# A nanobody against an ABM domain-containing protein

A lysine stood out on one helix of the target, a bacterial ABM domain-containing protein. Lysine offers a partner both a greasy stalk and a charged tip, and the starting nanobody surrounded this one with side chains and backbone. All structures and changes in binding described here were predicted by computation, not observed in experiments.

Target sequence: MIVAAFKYKVNPEFQEEFEGLYSYARKHVSMIEGYDGHEVYNGENGHNMLVVYFKDKDSFLIWDEHPEHKKYKERGKTEIFESYDVSVGEVFERHTK

Starting nanobody: QVQLQESGGGLVQAGGSLRLSCAASGRTLDNYIVGWFRQAPGKEREFVAAILVTYGYTNYADSVKGRFTISRDNAKNTVYLQMNSLKPEDTAVYYCAALDLFSPSDEYDYWGQGTQVTVSS

In silico complex, binder last:
């Protein structure tokens, strides 16, 4: 299982554009085989975290290397996000209740 | 903005096949997920299949995997549901619906009127 953790703060002047791109992205990724859900955590002062789950690395790479996703990542890096921190890892231990 | 119309429903014997069509007007389907849903008498509407029209990614309910195939004809702005190996439990009104990829809503906002599929034993 692959977990992608994306911490971000949106530049307020790009909030509407972010909401449109996020809507596109979550609907697109949900159709990729091996997508296993996502969660959004909204923190104080506009600090947010998006967590996306994939069954394996190949499924993650379909999404990560998709031309439209690359385009939106570049837009985020240059304009939309005031700050961001992305971590992607393979899960070697998970506990749930 | 987008209007959807289903066709191709009818009466068929168990083990038979039907192809449903979902023709769109007003907008092309390029920025939509198109889904098929069905509702049997006395039951809740349930998901059947969906296609991300631009990229051709498909998703199926477990109950129809291997029997149903969703597809698109770009020239006709139409999505199809090929239903093979039909069973009496497939009897329902079938609806197509469209989900706008760029809308803030996660709901299918555009629905057809439905087409009846009846599978006799």
């Amino acid at each position: 299982m692959i977990v992608a953790a994306f911490k971000y703060k949106v530049n307020p002047e790009f909030q509407e554009e972010f909401e449109g791109l996020y809507s596109y992205a979550r609907k697109h990724v949900s159709m990729i085989e091996g997508y296993d859900g996502h969660e959004v955590y909204n923190g104080e002062n506009g600090h947010n975290m998006l967590v996306v789950y994939f069954k394996d690395k190949d499924s993650f790479l379909i999404w990560d290397e998709h031309p439209e996703h690359k385009k939106y990542k570049e837009r985020g890096k240059t304009e939309i996000f005031e700050s961001y921190d992305v971590s992607v890892g393979e899960v070697f231990e998970r506990h749930t209740k | 903005q987008v209007q959807l119309q289903e066709s191709g429903g009818g009466l068929v014997q168990a083990g038979g096949s039907l192809r449903l069509s979902c023709a769109a007007s007003g907008r092309t389907l390029d920025n939509y997920i198109v889904g098929w849903f069905r509702q049997a008498p006395g039951k809740e509407r349930e998901f059947v299949a969906a296609i991300l029209v631009t990229y051709g990614y498909t998703n199926y309910a477990d109950s129809v995997k291997g029997r149903f195939t969703i597809s698109r004809d770009n020239a006709k702005n139409t999505v199809y549901l090929q239903m093979n190996s039909l069973k009496p439990e497939d009897t329902a009104v079938y609806y197509c619906a469209a989900l706008d990829l760029f809308s803030p809503s996660d709901e299918y906002d555009y629905w057809g009127q439905g087409t009846q599929v009846t599978v006799s034993s």

Numbering is sequential along each chain, with no antibody scheme. The binder's CDR3 loop lay along target Ser23, Tyr24, Arg26 and that lysine, Lys27. CDR2 covered target His28, Met31, Ile32 and His66, while binder Ile33 in CDR1 touched Lys27 and Met31. Each round changed the best design so far, called the incumbent.

## 1. Tyr57Trp

The CDR2 change Tyr57Trp in the binder was predicted to weaken binding. Tyrosine had packed against target His28, Met31 and Ile32. Tryptophan offers a broader ring, but the variant could not be placed with confidence, so no contacts explained the loss. The starting design stayed.

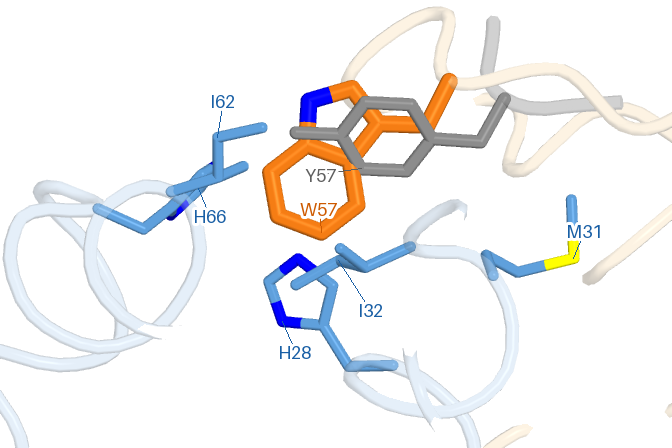
Tyr57Trp near target His28, Met31, Ile32, Ile62 and His66, with the old side chain gray, the new one orange and target residues blue. Each close-up shows one of several predicted models, with close polar atoms joined by dashes; some don't hold up in repeat predictions, and the text doesn't count them.

## 2. Leu101Ile

Against the incumbent, Leu101Ile likely lost on predicted binding. This CDR3 leucine had rested on target Tyr24 and Lys27, while its backbone hydrogen-bonded to Ser23 and to the backbone of Tyr24. Isoleucine branches nearer the main chain and may have suited that close approach less well, though the variant gave no reliable structure.

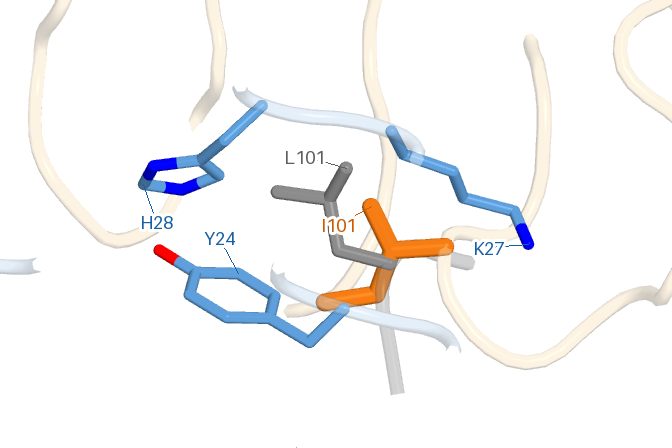
Leu101Ile beside target Tyr24, Lys27 and His28.

## 3. Asp100Arg

The Asp100Arg variant was assessed, and the computed verdict was detrimental. Binder Asp100 in CDR3 had made a backbone hydrogen bond to target Lys27; with arginine, the binding mode was uncertain. Turning a negative charge positive in a loop facing target Arg26 and Lys27 plausibly introduced repulsion. Aspartate was retained.

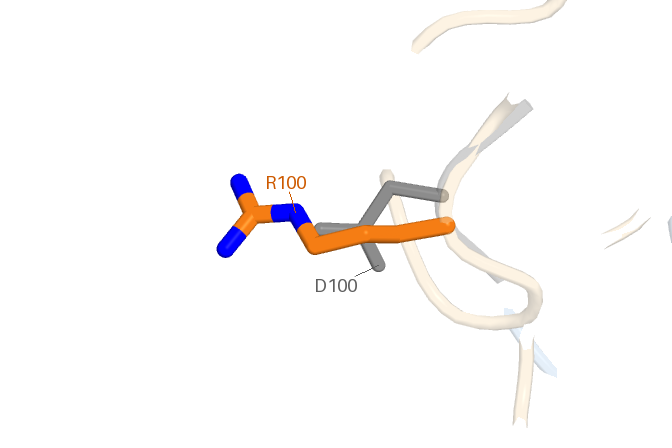
Asp100Arg laid onto the earlier design's pose, with no target residue close enough to draw.

## 4. Phe102Tyr

In the binder's CDR3, Phe102Tyr was predicted to leave binding about as it was. Both rings lay against target Tyr24, and the added hydroxyl found no evident partner. The starting design remained the incumbent.

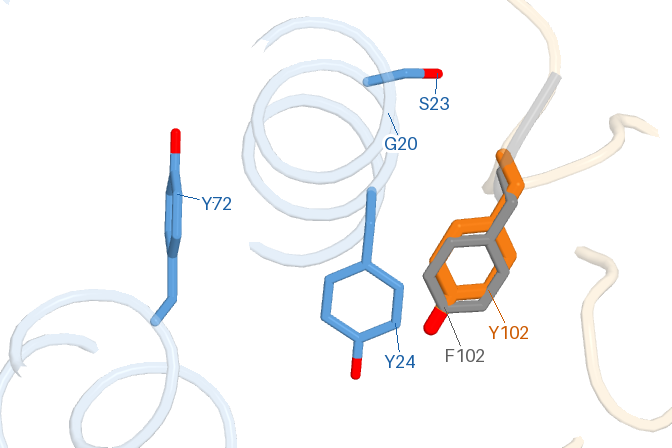
Phe102Tyr with target Gly20, Ser23, Tyr24 and Tyr72.

## 5. Leu101Tyr

Compared with the incumbent, Leu101Tyr was expected to bind less well. Leucine's packing against target Tyr24 and Lys27 gave way to an unresolved arrangement. A rigid ring may have been awkward where the binder's backbone ran so near the helix. Leucine stayed.

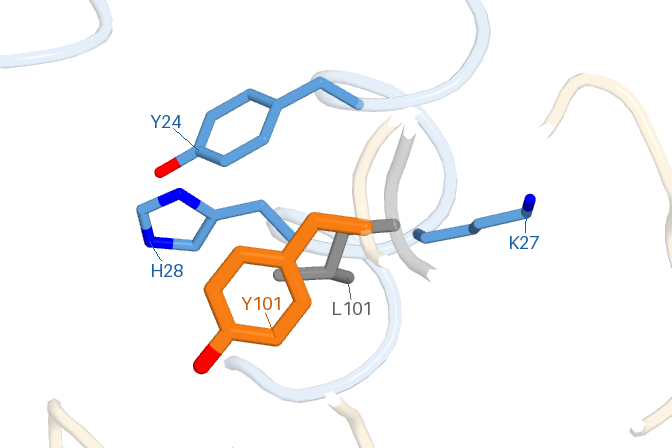
Leu101Tyr laid onto the earlier design's pose, beside target Tyr24, Lys27 and His28.

## 6. Phe102Trp

The computed verdict on Phe102Trp was beneficial. Phenylalanine had touched only target Tyr24, whereas tryptophan kept that contact and also reached Gly20 and Leu21, a helical turn away. Glycine has no side chain and leaves a shallow patch that a flat ring can cover. Since tyrosine had made little difference, the wider ring surface was the likely cause. Trp102 was carried forward in the new incumbent.

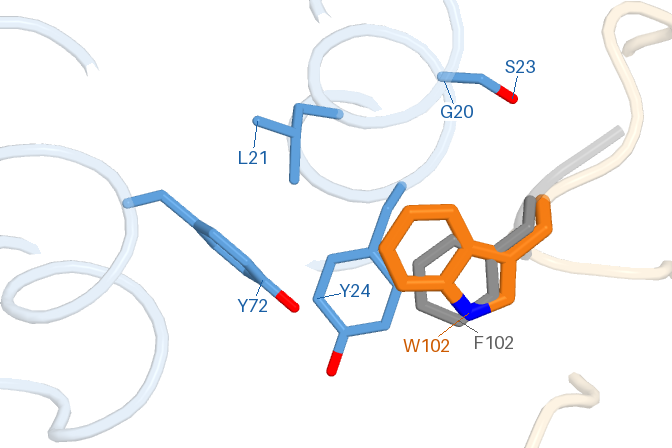
Phe102Trp with target Gly20, Leu21, Ser23, Tyr24 and Tyr72.

## 7. Ala50Met and Leu52Asn

The CDR2 changes Ala50Met and Leu52Asn were together predicted to weaken binding greatly. Binder Ala50 had touched target Met31, and Leu52 had covered His28 and Met31. No dependable complex emerged afterward. Crowding by methionine or a polar amide on a greasy patch could each have been responsible, and both changes were dropped.

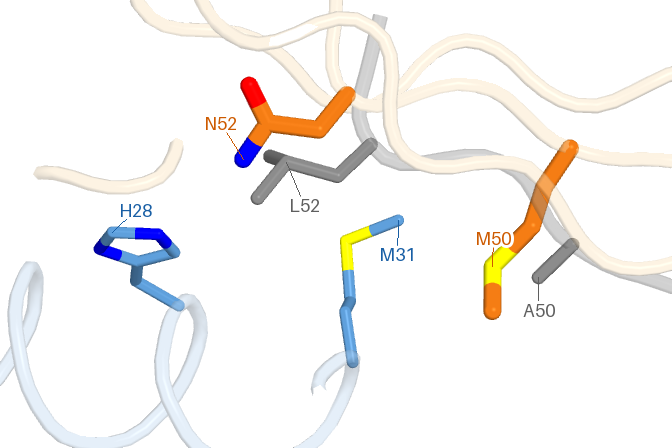
Ala50Met and Leu52Asn near target His28 and Met31.

## 8. Tyr55Leu and Leu101Arg

Against the incumbent, Tyr55Leu with Leu101Arg likely lost heavily on modelled binding. In the incumbent, CDR2's Tyr55 packed against target His28, His66 and Glu68 and hydrogen-bonded to Glu68. A leucine side chain could not make that bond, and arginine at binder position 101 would have put positive charge beside target Lys27. With paired changes and no trustworthy structure, the blame could not be divided.

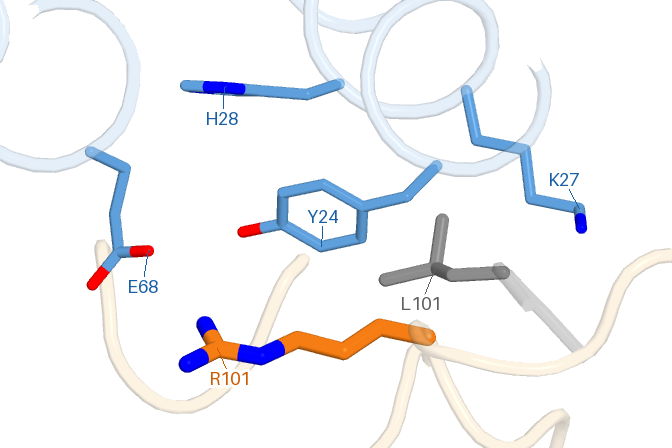
Leu101Arg with target Tyr24, Lys27, His28 and Glu68.

## 9. Ile51Trp and Pro104Ser

The combination of Ile51Trp and Pro104Ser was computed to be strongly detrimental. Binder Ile51 in CDR2 had only grazed target Met31, while Pro104 in CDR3 had made a backbone hydrogen bond to target Arg26. The variant's placement was doubtful. Added bulk might have distorted CDR2, or losing proline might have loosened CDR3. Neither change was kept.

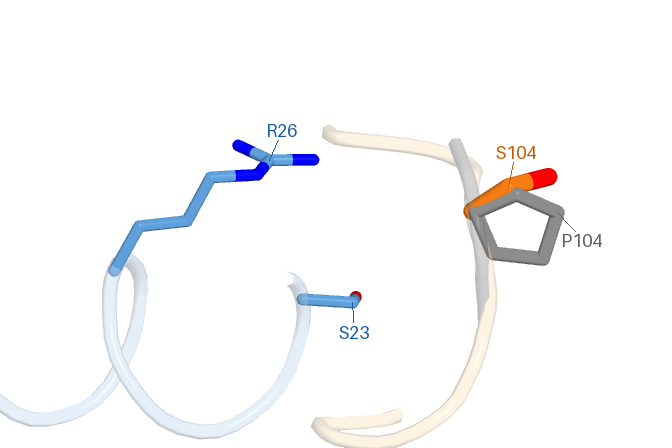
Pro104Ser beside target Ser23 and Arg26.

## 10. Leu101Gln

The CDR3 change Leu101Gln was predicted to weaken binding sharply, and it yielded no well-defined complex. Leucine had offered a nonpolar surface to target Tyr24 and Lys27. Glutamine is of broadly similar size, so the cost of burying its polar amide was a reasonable explanation.

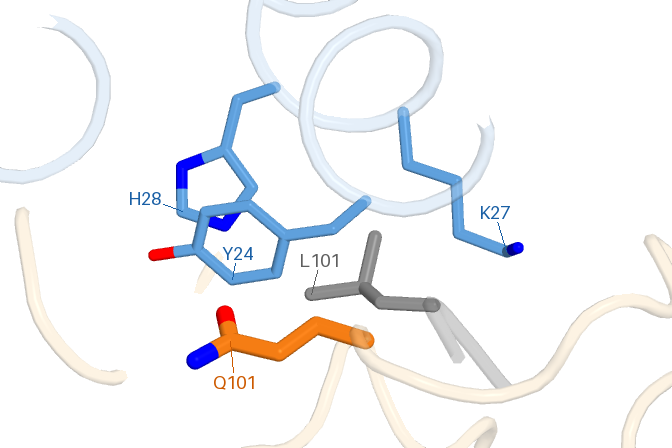
Leu101Gln beside target Tyr24, Lys27 and His28.

## 11. Leu99Ala

Set against the incumbent, Leu99Ala likely lost on computed binding. This CDR3 leucine had leaned on target Lys27, whereas alanine made no consistent contact with the target. A new hydrogen bond from binder Tyr55 to target Tyr24 did not make up the difference, suggesting that covering the lysine's stalk mattered.

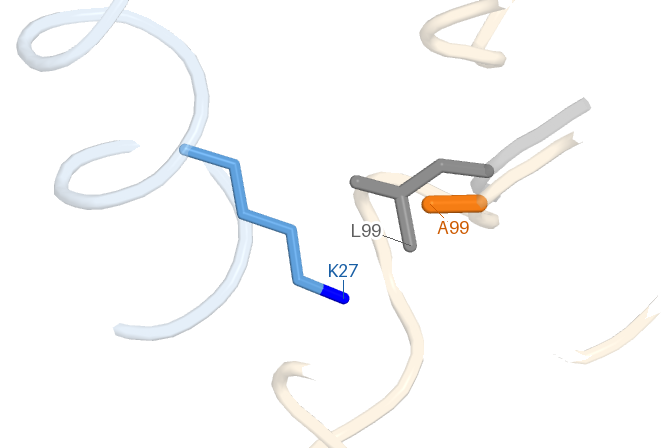
Leu99Ala next to target Lys27.

## 12. Leu101Ile

Leu101Ile was assessed again, now alongside Trp102, and the predicted verdict was detrimental. Isoleucine preserved the backbone hydrogen bonds to target Ser23 and Tyr24 and the packing against Tyr24 and Lys27. Binder Tyr55 even gained contact with Tyr24. The contacts therefore did not explain the loss, and leucine stayed.

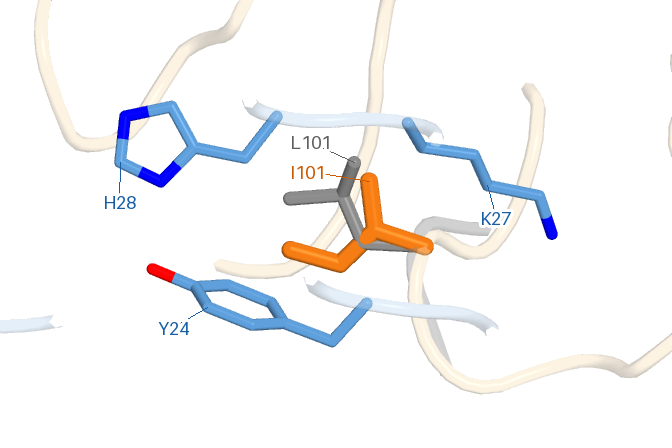
Leu101Ile with target Tyr24, Lys27 and His28.

## 13. Ile51Trp

On its own, the CDR2 change Ile51Trp was predicted to weaken binding greatly. Isoleucine had hardly met target Met31, yet its replacement left no credible docking arrangement. Its role may have been to support the loop from within the nanobody. This change sufficed for a large loss like that of round 9, leaving the effect of Pro104Ser unknown.

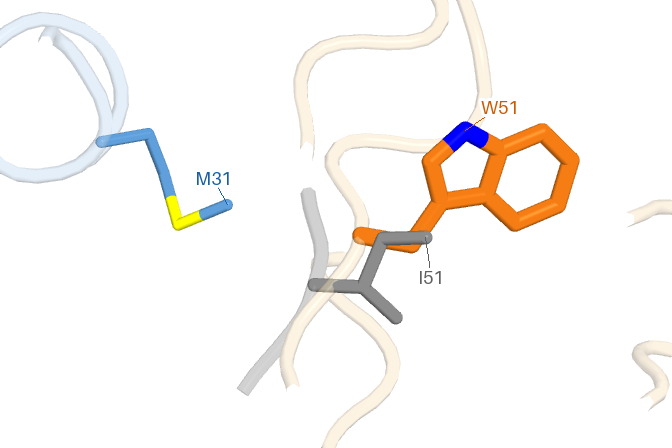
Ile51Trp near target Met31.

## 14. Leu52Val

Against the incumbent, Leu52Val was expected to lose on binding. Valine is nonpolar but shorter, and may have failed to span target His28 and Met31 as leucine had, although its contacts could not be established. Together with round 7, this hinted that the position needed reach as well as greasiness.

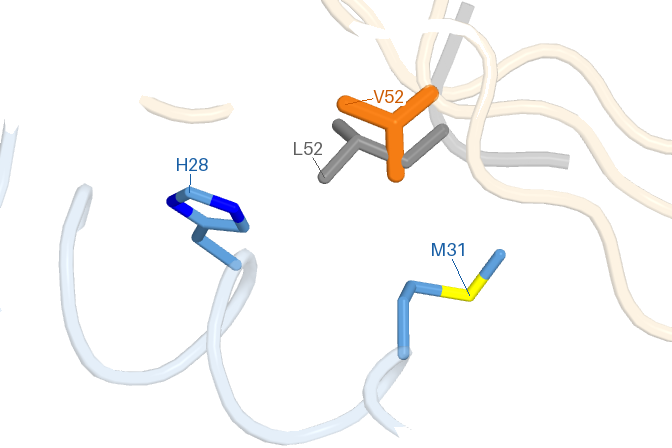
Leu52Val beside target His28 and Met31.

## 15. Tyr55Glu and Asp100Trp

The computed verdict on Tyr55Glu with Asp100Trp was beneficial. Binder Glu55 still packed against target His28, gave up tyrosine's contacts with Glu68 and hydrogen-bonded to His66, a natural partner for a carboxylate. Binder Trp100 merely brushed target Lys27, without aspartate's backbone hydrogen bond.

Elsewhere, binder Leu101 gained a backbone hydrogen bond to Lys27 and binder Asp106 a salt bridge to it, while Leu101 and Ser103 lost their backbone bonds to target Ser23. The benefit could have come from the histidine pairing, the rearranged CDR3 contacts or both, so neither change earned sole credit. Both joined Trp102 in the incumbent.

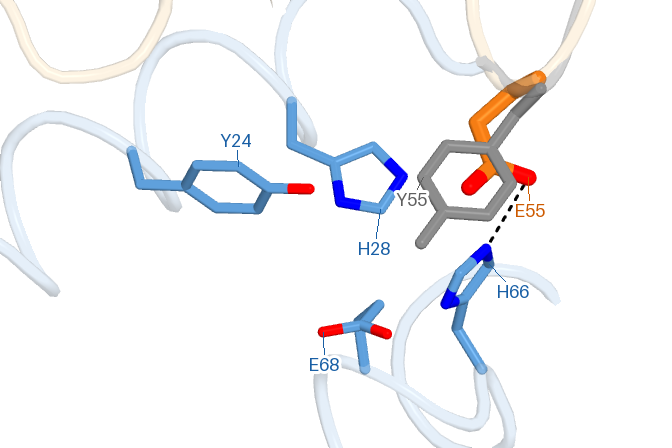
Tyr55Glu with target Tyr24, His28, His66 and Glu68.

## 16. Ile33Leu and Tyr57Phe

Ile33Leu in CDR1 and Tyr57Phe in CDR2 were together predicted to weaken binding severely. Binder Leu33 kept target Met31 but let go of Lys27. Binder Tyr57 had by now rested on Met31 and Ile32; phenylalanine kept Ile32 and exchanged Met31 for His28 and His66. Binder Glu55 gained a hydrogen bond to target Tyr24 but came near the like-charged Glu68. Lost packing and repulsion were both plausible costs, and the pair was discarded.

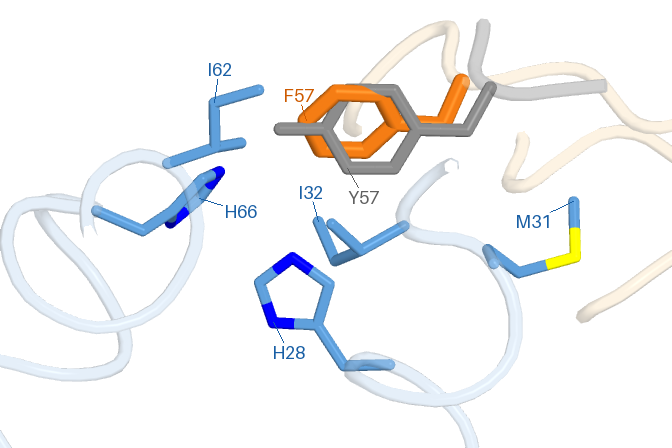
Tyr57Phe among target His28, Met31, Ile32, Ile62 and His66.

## 17. Leu101Tyr

Against the updated incumbent, Leu101Tyr likely lost on predicted binding. Tyrosine kept the packing and backbone bond with target Tyr24 and reached His28, but abandoned Lys27. Binder Glu55 switched its hydrogen bond from target His66 to His28, and binder Ile33 and Tyr57 came off Met31. The ring seemed to be accommodated only at its neighbors' expense, and leucine remained.

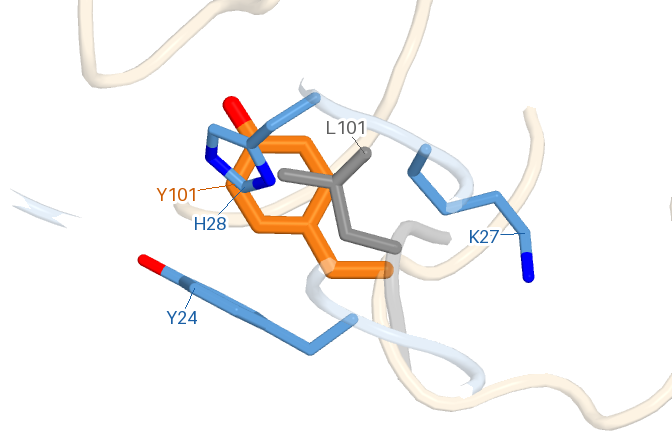
Leu101Tyr beside target Tyr24, Lys27 and His28.

## 18. Tyr57Trp

The Tyr57Trp variant was assessed on the current incumbent, and the predicted verdict was beneficial. Tryptophan held tyrosine's contacts with target Met31 and Ile32 and extended to His28, Ile62 and His66, while binder Glu55 added a hydrogen bond to His28. The larger ring presumably covered this patch more fully, and it was kept.

The same change had lost in round 1, so its value depended on the changes adopted since. Replacing nearby Tyr55 with glutamate may have made room, but no variant isolated that effect.

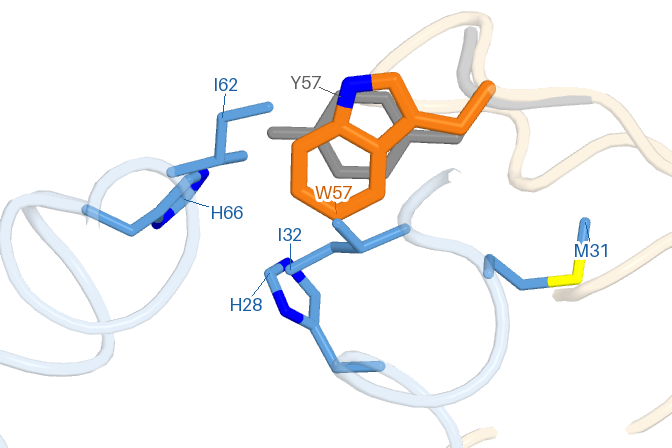
Tyr57Trp among target His28, Met31, Ile32, Ile62 and His66.

## The resulting design

The best design overall carried Tyr55Glu, Tyr57Trp, Asp100Trp and Phe102Trp. Its predicted binding was far better than that of the start, and its interface was modelled with confidence.

Final nanobody: QVQLQESGGGLVQAGGSLRLSCAASGRTLDNYIVGWFRQAPGKEREFVAAILVTEGWTNYADSVKGRFTISRDNAKNTVYLQMNSLKPEDTAVYYCAALWLWSPSDEYDYWGQGTQVTVSS

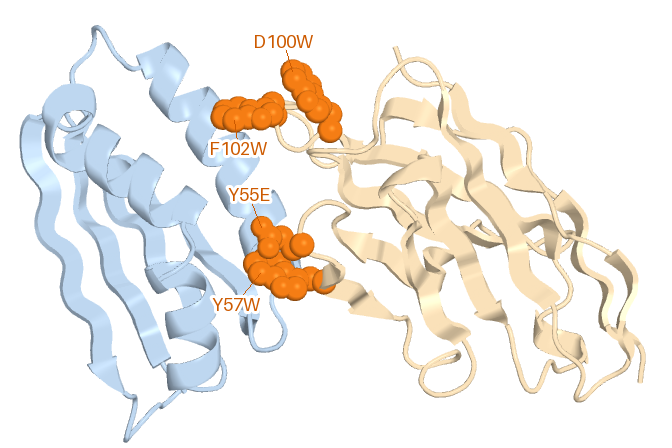
The whole final complex, with the target pale blue, the binder pale orange and side chains that differ from the start as orange spheres.

## What this target wanted from a binder

The predictions favored enclosing target Lys27. Binder Ile33, Leu99 and Leu101 supplied aliphatic packing, the CDR3 backbone supplied hydrogen bonds, and Asp106 formed salt bridges with both Lys27 and Arg26. At position 101, leucine beat isoleucine, tyrosine and glutamine.

On either side, the predictions favored broad aromatic rings: binder Trp102 over target Gly20, Leu21, Tyr24 and Tyr72, and binder Trp57 over the patch around Met31 and Ile32, the latter only after the other changes were in place. Binder Leu52 spanned target His28 and Met31, and Glu55 hydrogen-bonded to His28 and His66, though its benefit was seen only together with Trp100.

The predictions argued against shortening binder Leu52 or Leu99, putting tryptophan at position 51, combining Ile33Leu with Tyr57Phe, and bringing arginine into the stretch of CDR3 that faced the target's lysine.